# Mutating a minibinder against ribonuclease 3

The target is the RNase III domain of ribonuclease 3 from Oleidesulfovibrio alaskensis.

Target sequence: FEKLQDVLCYRFADVRLLETALTHSSYANERGTEIEHNERLEYLGDAVLELTVSEQLFTRFPEAREGQLTRMRARLVSKPSLAELARELKLDTYLLLGKGEESQGGRTRSSVLSDAFEAILGAIFLDGG

Starting binder sequence: QSREGILPAVLFEARALIVLKFIFDQARRRDGDDDEETAAITKRIDEAMDEAFDALEEFRDDL

In silico complex, binder last:
């Protein structure tokens, strides 16, 4: 995970958070129920991303109406947009996928990549503090 | 210059910078870094964000 942390510009104090963020439920399901997967981190990361983007829009566009802010946020945090950023980080190469999910193209699927990206942000939020 | 080509690029840059700022701030919060190199990096991120959001403002009414 050293390369990924270099690309993220973030060094985990607890690298298991990063490993969990990269663990798709299909991988955990094939190995039993003792392995954590990224769904709870994705839930947290979704909120972190929305708050962070909302704060920047609120601060930088004080004259914008709520509807404009909401539409701008939707464009900035859309699933396809997050997947695009995840691909730029080569996040697909770090995913832990179950054999079934892998064979069905999960490693390149936009929803899988965007969920993992949000999970990484959730992990960074917990690790940082 | 084409507004159709500019807006997608501006949105991508703004998103990337917002995420980068969040990540960098989390690292600084945990580590407490306050040196000149960290301050210089923060300033460069903020300047790039200012430019990206200035560009995005041109499209505010189109969104």
């Amino acid at each position: 995970f050293e390369k990924l942390q270099d690309v993220l510009c973030y060094r985990f104090a607890d690298v298991r958070l990063l490993e969990t963020a990269l663990t798709h439920s299909s991988y955990a399901n094939e190995r039993g129920t003792e392995i954590e997967h990224n769904e709870r981190l994705e839930y947290l990361g979704d909120a972190v991303l929305e708050l962070t983007v909302s704060e920047q829009l609120f601060t930088r566009f004080p004259e914008a109406r709520e509807g404009q802010l909401t539409r701008m946020r939707a464009r900035l945090v859309s699933k396809p947009s997050l997947a695009e950023l995840a691909r730029e980080l080569k996040l697909d190469t770090y995913l832990l996928l179950g054999k079934g999910e892998e064979s069905q193209g999960g490693r390149t699927r936009s929803s899988v990549l965007s969920d993992a990206f949000e999970a990484i942000l959730g992990a960074i939020f917990l690790d940082g503090g | 210059q084409s507004r159709e080509g500019i807006l997608p690029a501006v949105l991508f840059e703004a998103r990337a910078l917002i995420v980068l700022k969040f990540i960098f701030d989390q690292a600084r919060r945990r580590d407490g870094d306050d040196d000149e190199e960290t301050a210089a990096i923060t300033k460069r991120i903020d300047e790039a964000m200012d430019e990206a959001f200035d560009a995005l403002e041109e499209f505010r009414d189109d969104l």

All structures and binding outcomes described here are computed predictions, not measurements.

## L7I, R15K, F22Y and R30Q

The starting design serves as the template for four mutations in helix 1. Binder L7 grazes target R75, R15 hydrogen-bonds to target S81 and the L76 backbone, and F22 lies against target V48, L121, I124 and F125. Binder R30 forms a salt bridge with target D127.

If these mutations are introduced, predicted binding weakens, so the template stays. K15 retains both hydrogen bonds, but Q30 trades the salt bridge for a hydrogen bond, and Y22 brings a hydroxyl to a hydrophobic patch. Either change could contribute to the loss.

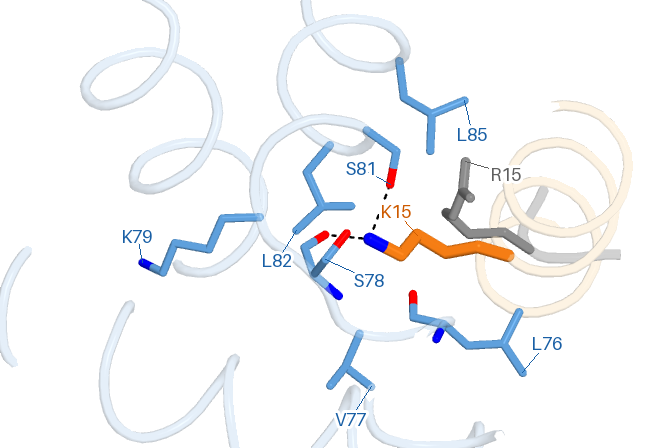
R15K beside target L76, V77, S78 and S81, with the old side chain gray, the new one orange and target residues blue. In every panel, a dashed line is a polar contact in that particular model; the text goes by what most predictions agree on, which may be fewer bonds.

## I23Y and A27V

Binder I23 and A27, one turn apart on helix 1, both touch target Y10, and I23 also meets target I124.

Swapped into the template, the pair severely impairs predicted binding and is dropped. The variant has no reliable placement on the target. Both side chains grow, so crowding near target Y10 is one possibility.

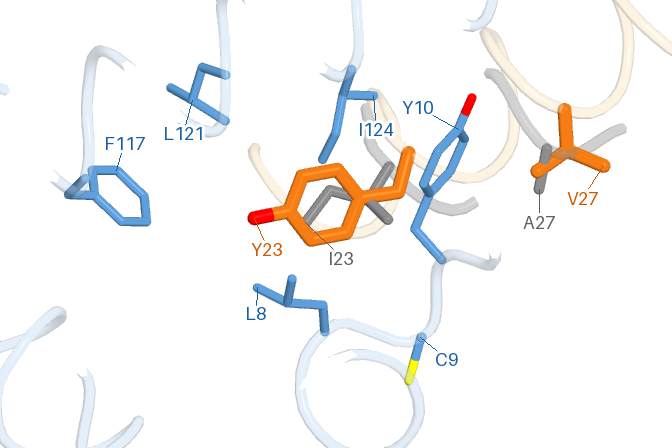
I23Y and A27V near target C9, Y10 and I124.

## F12Y and I18R

On helix 1, binder F12 rests against target E84 and E88, while I18 contacts target T52, V53 and Q56.

Carrying these mutations, the binder is predicted to bind far less well than the template, which is retained. Its position is too uncertain to assign contacts, though a long, charged arginine may be poorly suited to the surface around target V53.

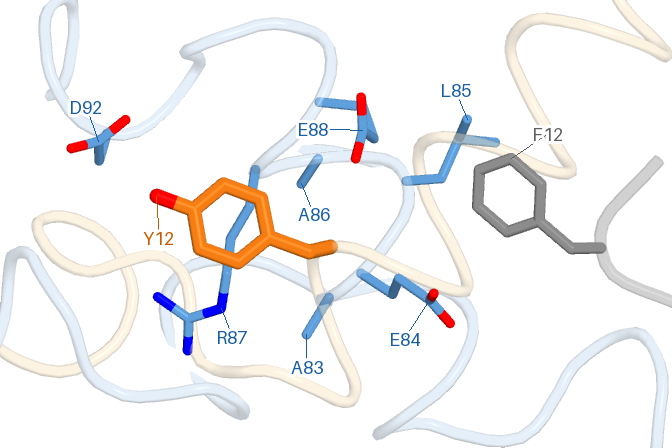
F12Y near target E84 and E88, with the variant laid onto the template's pose.

## R60M and L63I

Binder R60, late in helix 2, touches target A64, Q68 and M72 without forming a salt bridge. The terminal L63 contacts target M72 and makes a backbone hydrogen bond to target R71.

If both mutations are introduced, predicted binding improves, and the variant becomes the template. M60 adds contact with target F61, while I63 keeps the backbone bond and gains packing against target R71 and R75. Nonpolar side chains probably suit this patch, where even the target's arginines offer hydrocarbon stems, although the two contributions cannot be separated.

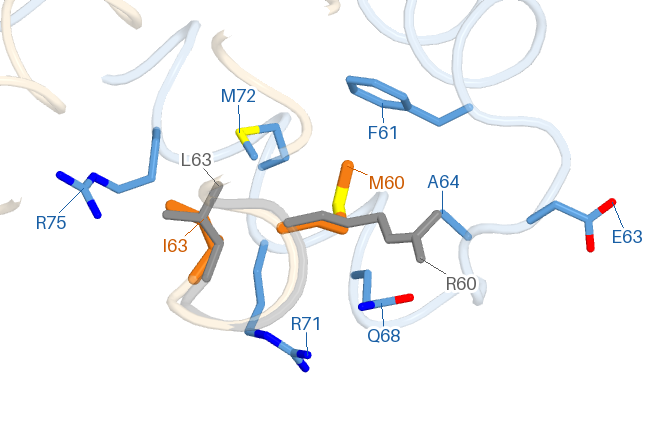
R60M and L63I among target F61, Q68, R71, M72 and R75.

## L11V, R15V, Q26M and M49Y

In helix 1, binder L11 lies on target R75 and L76, R15 hydrogen-bonds to their backbones and to target S81, and Q26 touches target I124. In helix 2, M49 meets target Q56 and R60.

Placed in the template, this set sharply weakens modelled binding and is discarded. M26 gains target F125 and Y49 hydrogen-bonds to target Q56, but V15 makes none of the arginine's hydrogen bonds. Losing that network plausibly outweighs the gains.

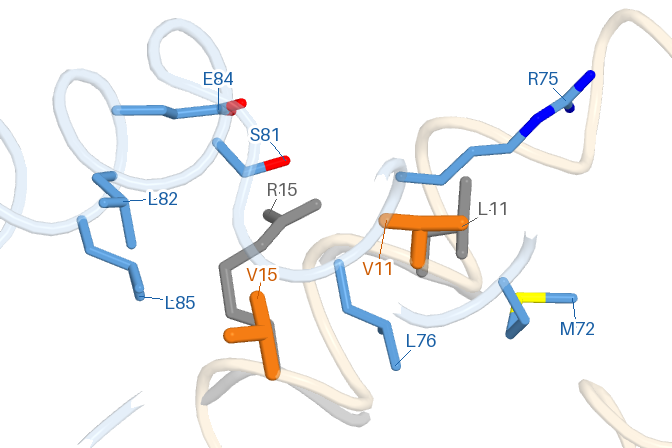
R15V and L11V beside target R75, L76, S81 and L85.

## R29W, F53L, L56Y and E57S

Binder R29, in helix 1, skims target G128 and G129. In helix 2, F53 covers target Q56, L57, R60 and F61, L56 touches target F61 and M72, and E57 also meets F61.

With these mutations, the binder is expected to bind much more weakly than the template, which stands. L53 loses target Q56 and L57, and Y56 leaves target F61 while gaining L76. Binder M60 also loses target F61, suggesting that packing around this ring has loosened.

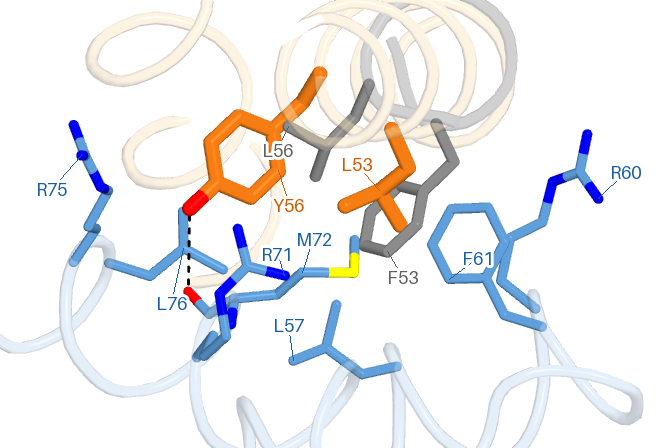
F53L and L56Y near target L57, F61, M72 and L76.

## I18Q, V19M and I23M

Along helix 1, binder I18 contacts target T52, V53 and Q56, V19 contacts target L85 and F117, and I23 contacts target Y10, L121 and I124.

If all three are replaced, predicted binding falls steeply, and the template is kept. No dependable bound arrangement emerges. The original residues are compact and beta-branched, and longer, flexible chains may fit these surfaces less well.

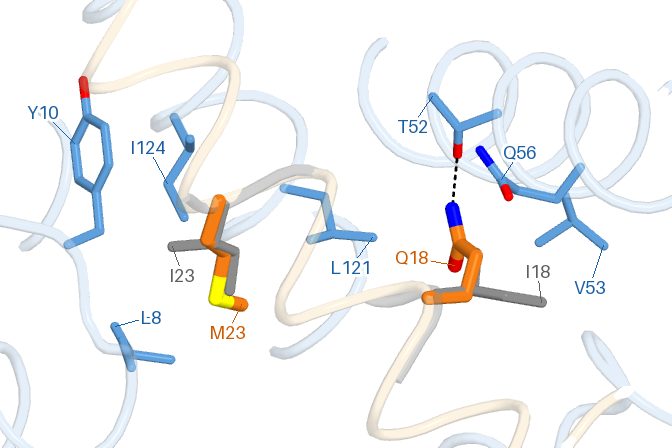
I23M and I18Q with target Y10, T52, V53 and I124.

## F12R, A14V, A27K and E57A

In helix 1, binder F12 lies against target E84, L85 and E88, A14 just reaches target L76, and A27 touches target Y10. In helix 2, E57 contacts target F61.

Swapped into the template, these mutations boost predicted binding, and all four are carried forward. V14 now packs against target L76 and K27 keeps the target Y10 contact, while R12 and A57 touch the target only lightly. Better filling beside L76 and a positive charge near the target's glutamates are both plausible reasons.

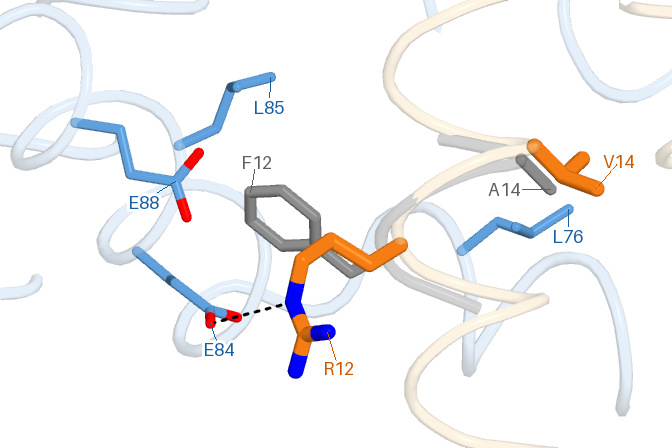
F12R and A14V beside target L76, E84 and E88.

## V19G, F22M, F53R and I63R

On helix 1, binder V19 touches target F117, and F22 occupies the target's V48, L121, I124 and F125 patch. On helix 2, F53 meets target Q56, R60 and F61, while the terminal I63 contacts target R71 and M72.

Carrying this set, the binder is greatly impaired in predicted binding, so the template remains. The variant cannot be positioned with confidence. It probably gives up too much hydrophobic packing, and both new arginines risk repulsion from arginines on the target.

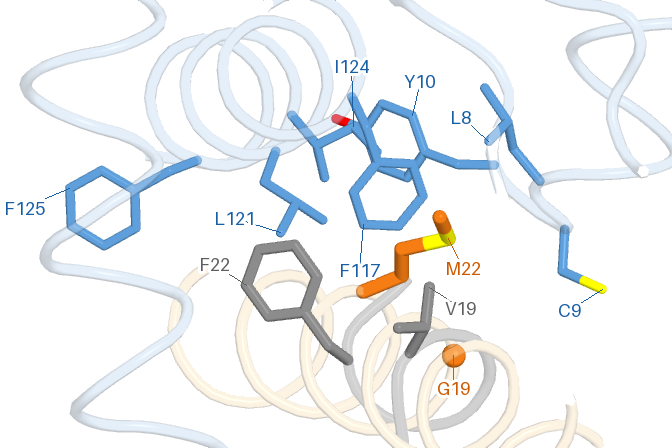
F22M and V19G near target F117, L121, I124 and F125.

## M49L and A57S

Both positions lie in helix 2, where binder M49 contacts target Q56 and A57 brushes target F61.

If these mutations are made, predicted binding stays about the same, and they are not adopted. L49 only grazes target Q56 and R60, whereas S57 sits against target F61. The small changes may cancel, or neither position may contribute much.

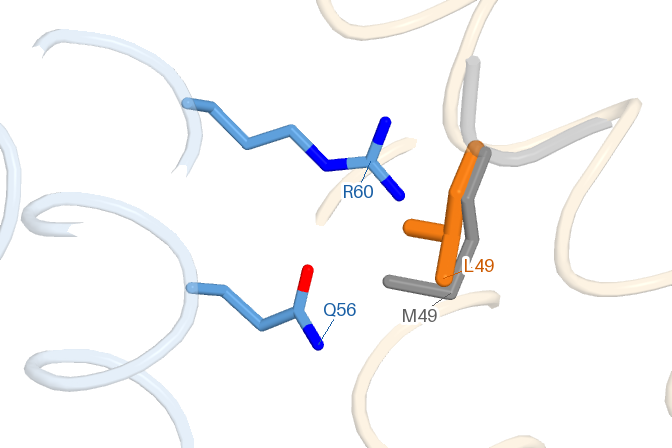
M49L beside target Q56 and R60.

## R15Q and L56R

Binder R15, in helix 1, hydrogen-bonds to target S81 and the R75 and L76 backbones. Binder L56, in helix 2, rests on target F61 and M72.

Introduced into the template, the pair strongly impairs computed binding and is rejected. Q15 keeps just one of those hydrogen bonds, to target L76, and R56 finds no lasting contact. The variant appears to weaken a polar anchor and a hydrophobic one together.

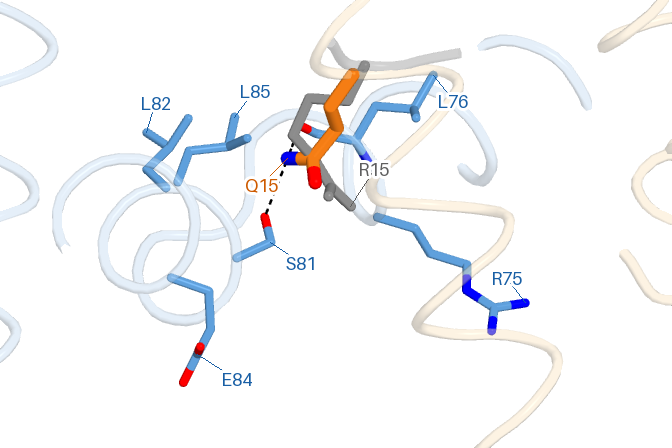
R15Q near target R75, L76 and S81.

## L7M, R12L, I18H and I63V

In helix 1, binder L7 lightly touches target R75, R12 skims target E84 and E88, and I18 contacts target T52, V53 and Q56. The terminal I63 lies on target R71 and M72.

With these mutations, the binder is predicted to bind less well than the template, which is retained. H18 hydrogen-bonds to target T52 but loses Q56, while V63 preserves the terminal contacts. Poorer packing at binder position 18 or the lost charge at 12 could be responsible.

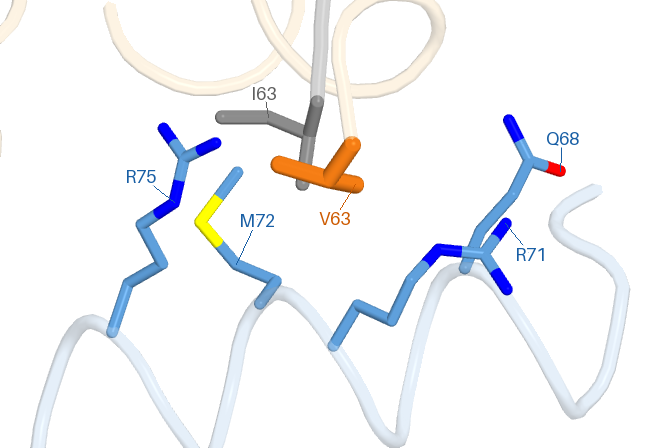
I63V among target Q68, R71, M72 and R75.

## I6R and D35N

Neither binder I6, in helix 1, nor D35, in the loop between the helices, has a persistent contact with the target.

If both mutations are introduced, predicted binding improves, making this variant the template. The new residues also lack steady contacts. Elsewhere, binder D61 regains a hydrogen bond to target Q68, and binder F24 loses contact with target C9. These shifts do not clearly explain the improvement.

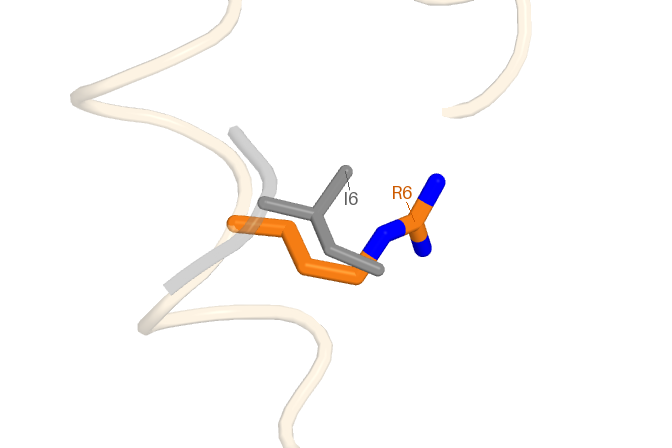
I6R, with no target residue close enough to be drawn.

## F53W and L56F

On helix 2, binder F53 touches target Q56, R60 and F61, and L56 touches target F61 and M72.

Swapped into the template, these mutations impair predicted binding and are set aside. Both new rings reach target L76, and W53 hydrogen-bonds to target Q56. However, binder I18 loses target Q56 and binder M60 loses its packing against target Q68, so the extra bulk may displace useful neighbours.

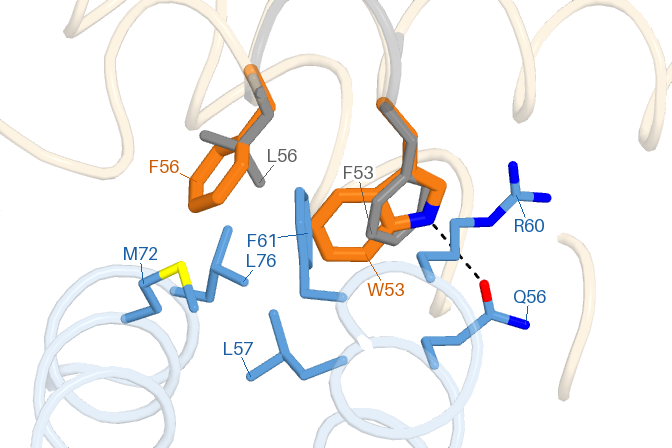
F53W and L56F with target Q56, F61, M72 and L76.

## L7S, I23V, D50L and F53Y

In helix 1, binder L7 grazes target R75 and I23 contacts target Y10 and I124. In helix 2, D50 forms a salt bridge with target R60, and F53 lies against target Q56, R60 and F61.

Carrying these mutations, the binder falls far below the template in predicted binding, and none is kept. S7 and Y53 gain hydrogen bonds to target R75 and Q56, respectively, but L50 cannot form the salt bridge and V23 no longer reaches target I124. Those losses probably dominate.

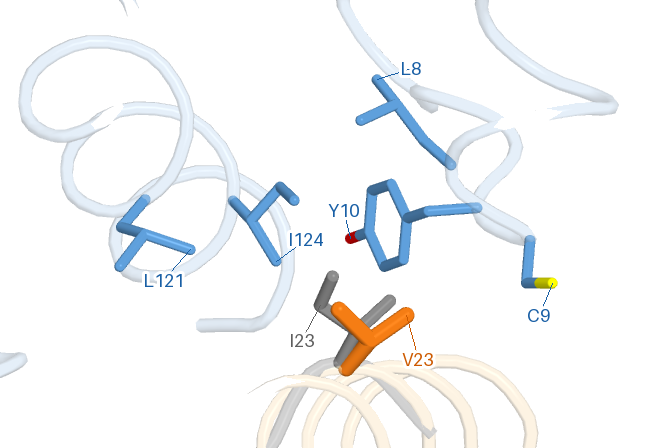
I23V near target C9, Y10 and I124.

## L7F, I18E, I23V and L56M

Along helix 1, binder L7 brushes target R75, I18 meets target T52, V53 and Q56, and I23 spans target Y10 and I124. In helix 2, L56 contacts target F61 and M72.

If this set is introduced, modelled binding weakens, and the template stays. F7 and M56 add packing, and E18 hydrogen-bonds to target T52. Yet E18 loses target Q56 and V23 again loses target I124, suggesting that the additions cannot make up for a poorer fit along the middle of helix 1.

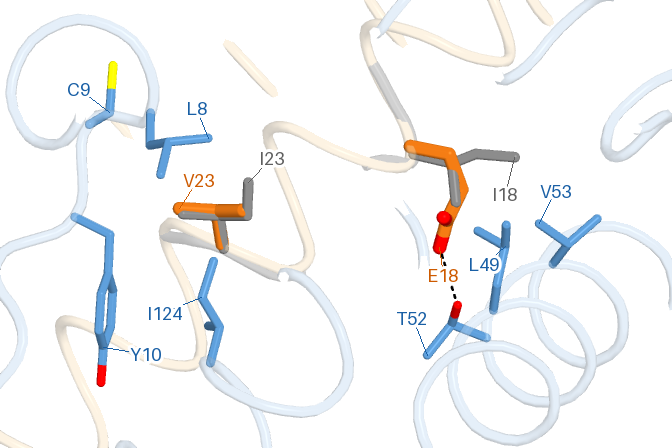
I18E and I23V with target Y10, T52, V53 and I124.

## P8E, D25Q and T42I

Binder P8 and D25 lie in helix 1 and T42 in helix 2, all without steady target contacts.

Swapped into the template, these mutations boost predicted binding and are adopted. E8 forms a salt bridge with target R75, while Q25 and I42 stay out of regular contact. Further salt bridges join binder E4 to target R75 and binder D46 to target R60. Charge pairing is a likely contributor, and removing proline may steady the helix, but no mutation is tested alone.

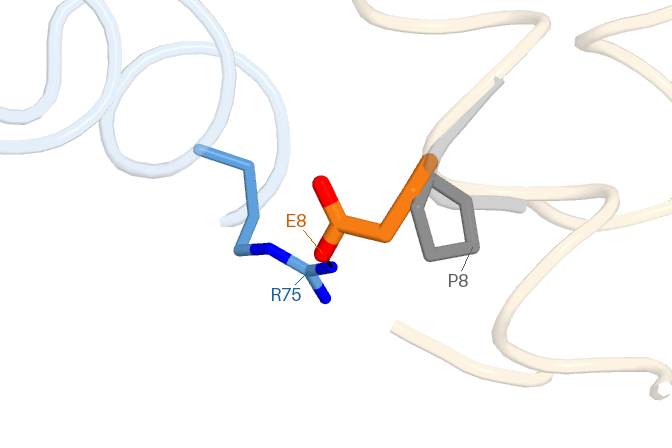
P8E beside target R75.

## The final design

The best design carries I6R, P8E, F12R, A14V, D25Q, A27K, D35N, T42I, E57A, R60M and L63I. It is predicted to bind far better than the starting design, and its interface is modelled with confidence.

Final binder sequence: QSREGRLEAVLREVRALIVLKFIFQQKRRRDGDDNEETAAIIKRIDEAMDEAFDALAEFMDDI

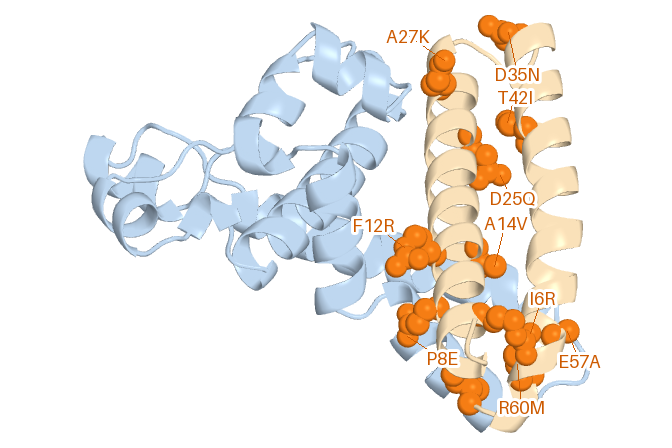
The final complex, with the target pale blue, the binder pale orange and side chains that differ from the start as orange spheres.

## What this target wants from a binder

The predictions favor a hydrophobic face on helix 1: L11 and V14 against target L76, I18 against target T52 and V53, V19 against target F117, F22 in the patch around target L121, and I23 against target Y10 and I124. Toward the other end of the chain, they favor F53, L56, M60 and I63 over the surface around target F61 and M72.

Polar anchors flank this packing. Binder R15 hydrogen-bonds to the target backbone and S81, and binder R30 pairs with target D127. The favored design also matches charges, with binder E4 and E8 at target R75, binder D46 and D50 at target R60, and binder R12 at target E84.

The predictions disfavor variants that replace binder R15, put a polar or charged residue at 18, reshape the side chains at 19, 22, 23, 53 or 56, or remove the salt bridges at 30 or 50. Because every variant combines mutations, these are trends and not isolated effects. Overall, the predictions favor preserving the fitted hydrophobic core and adding complementary charges around it.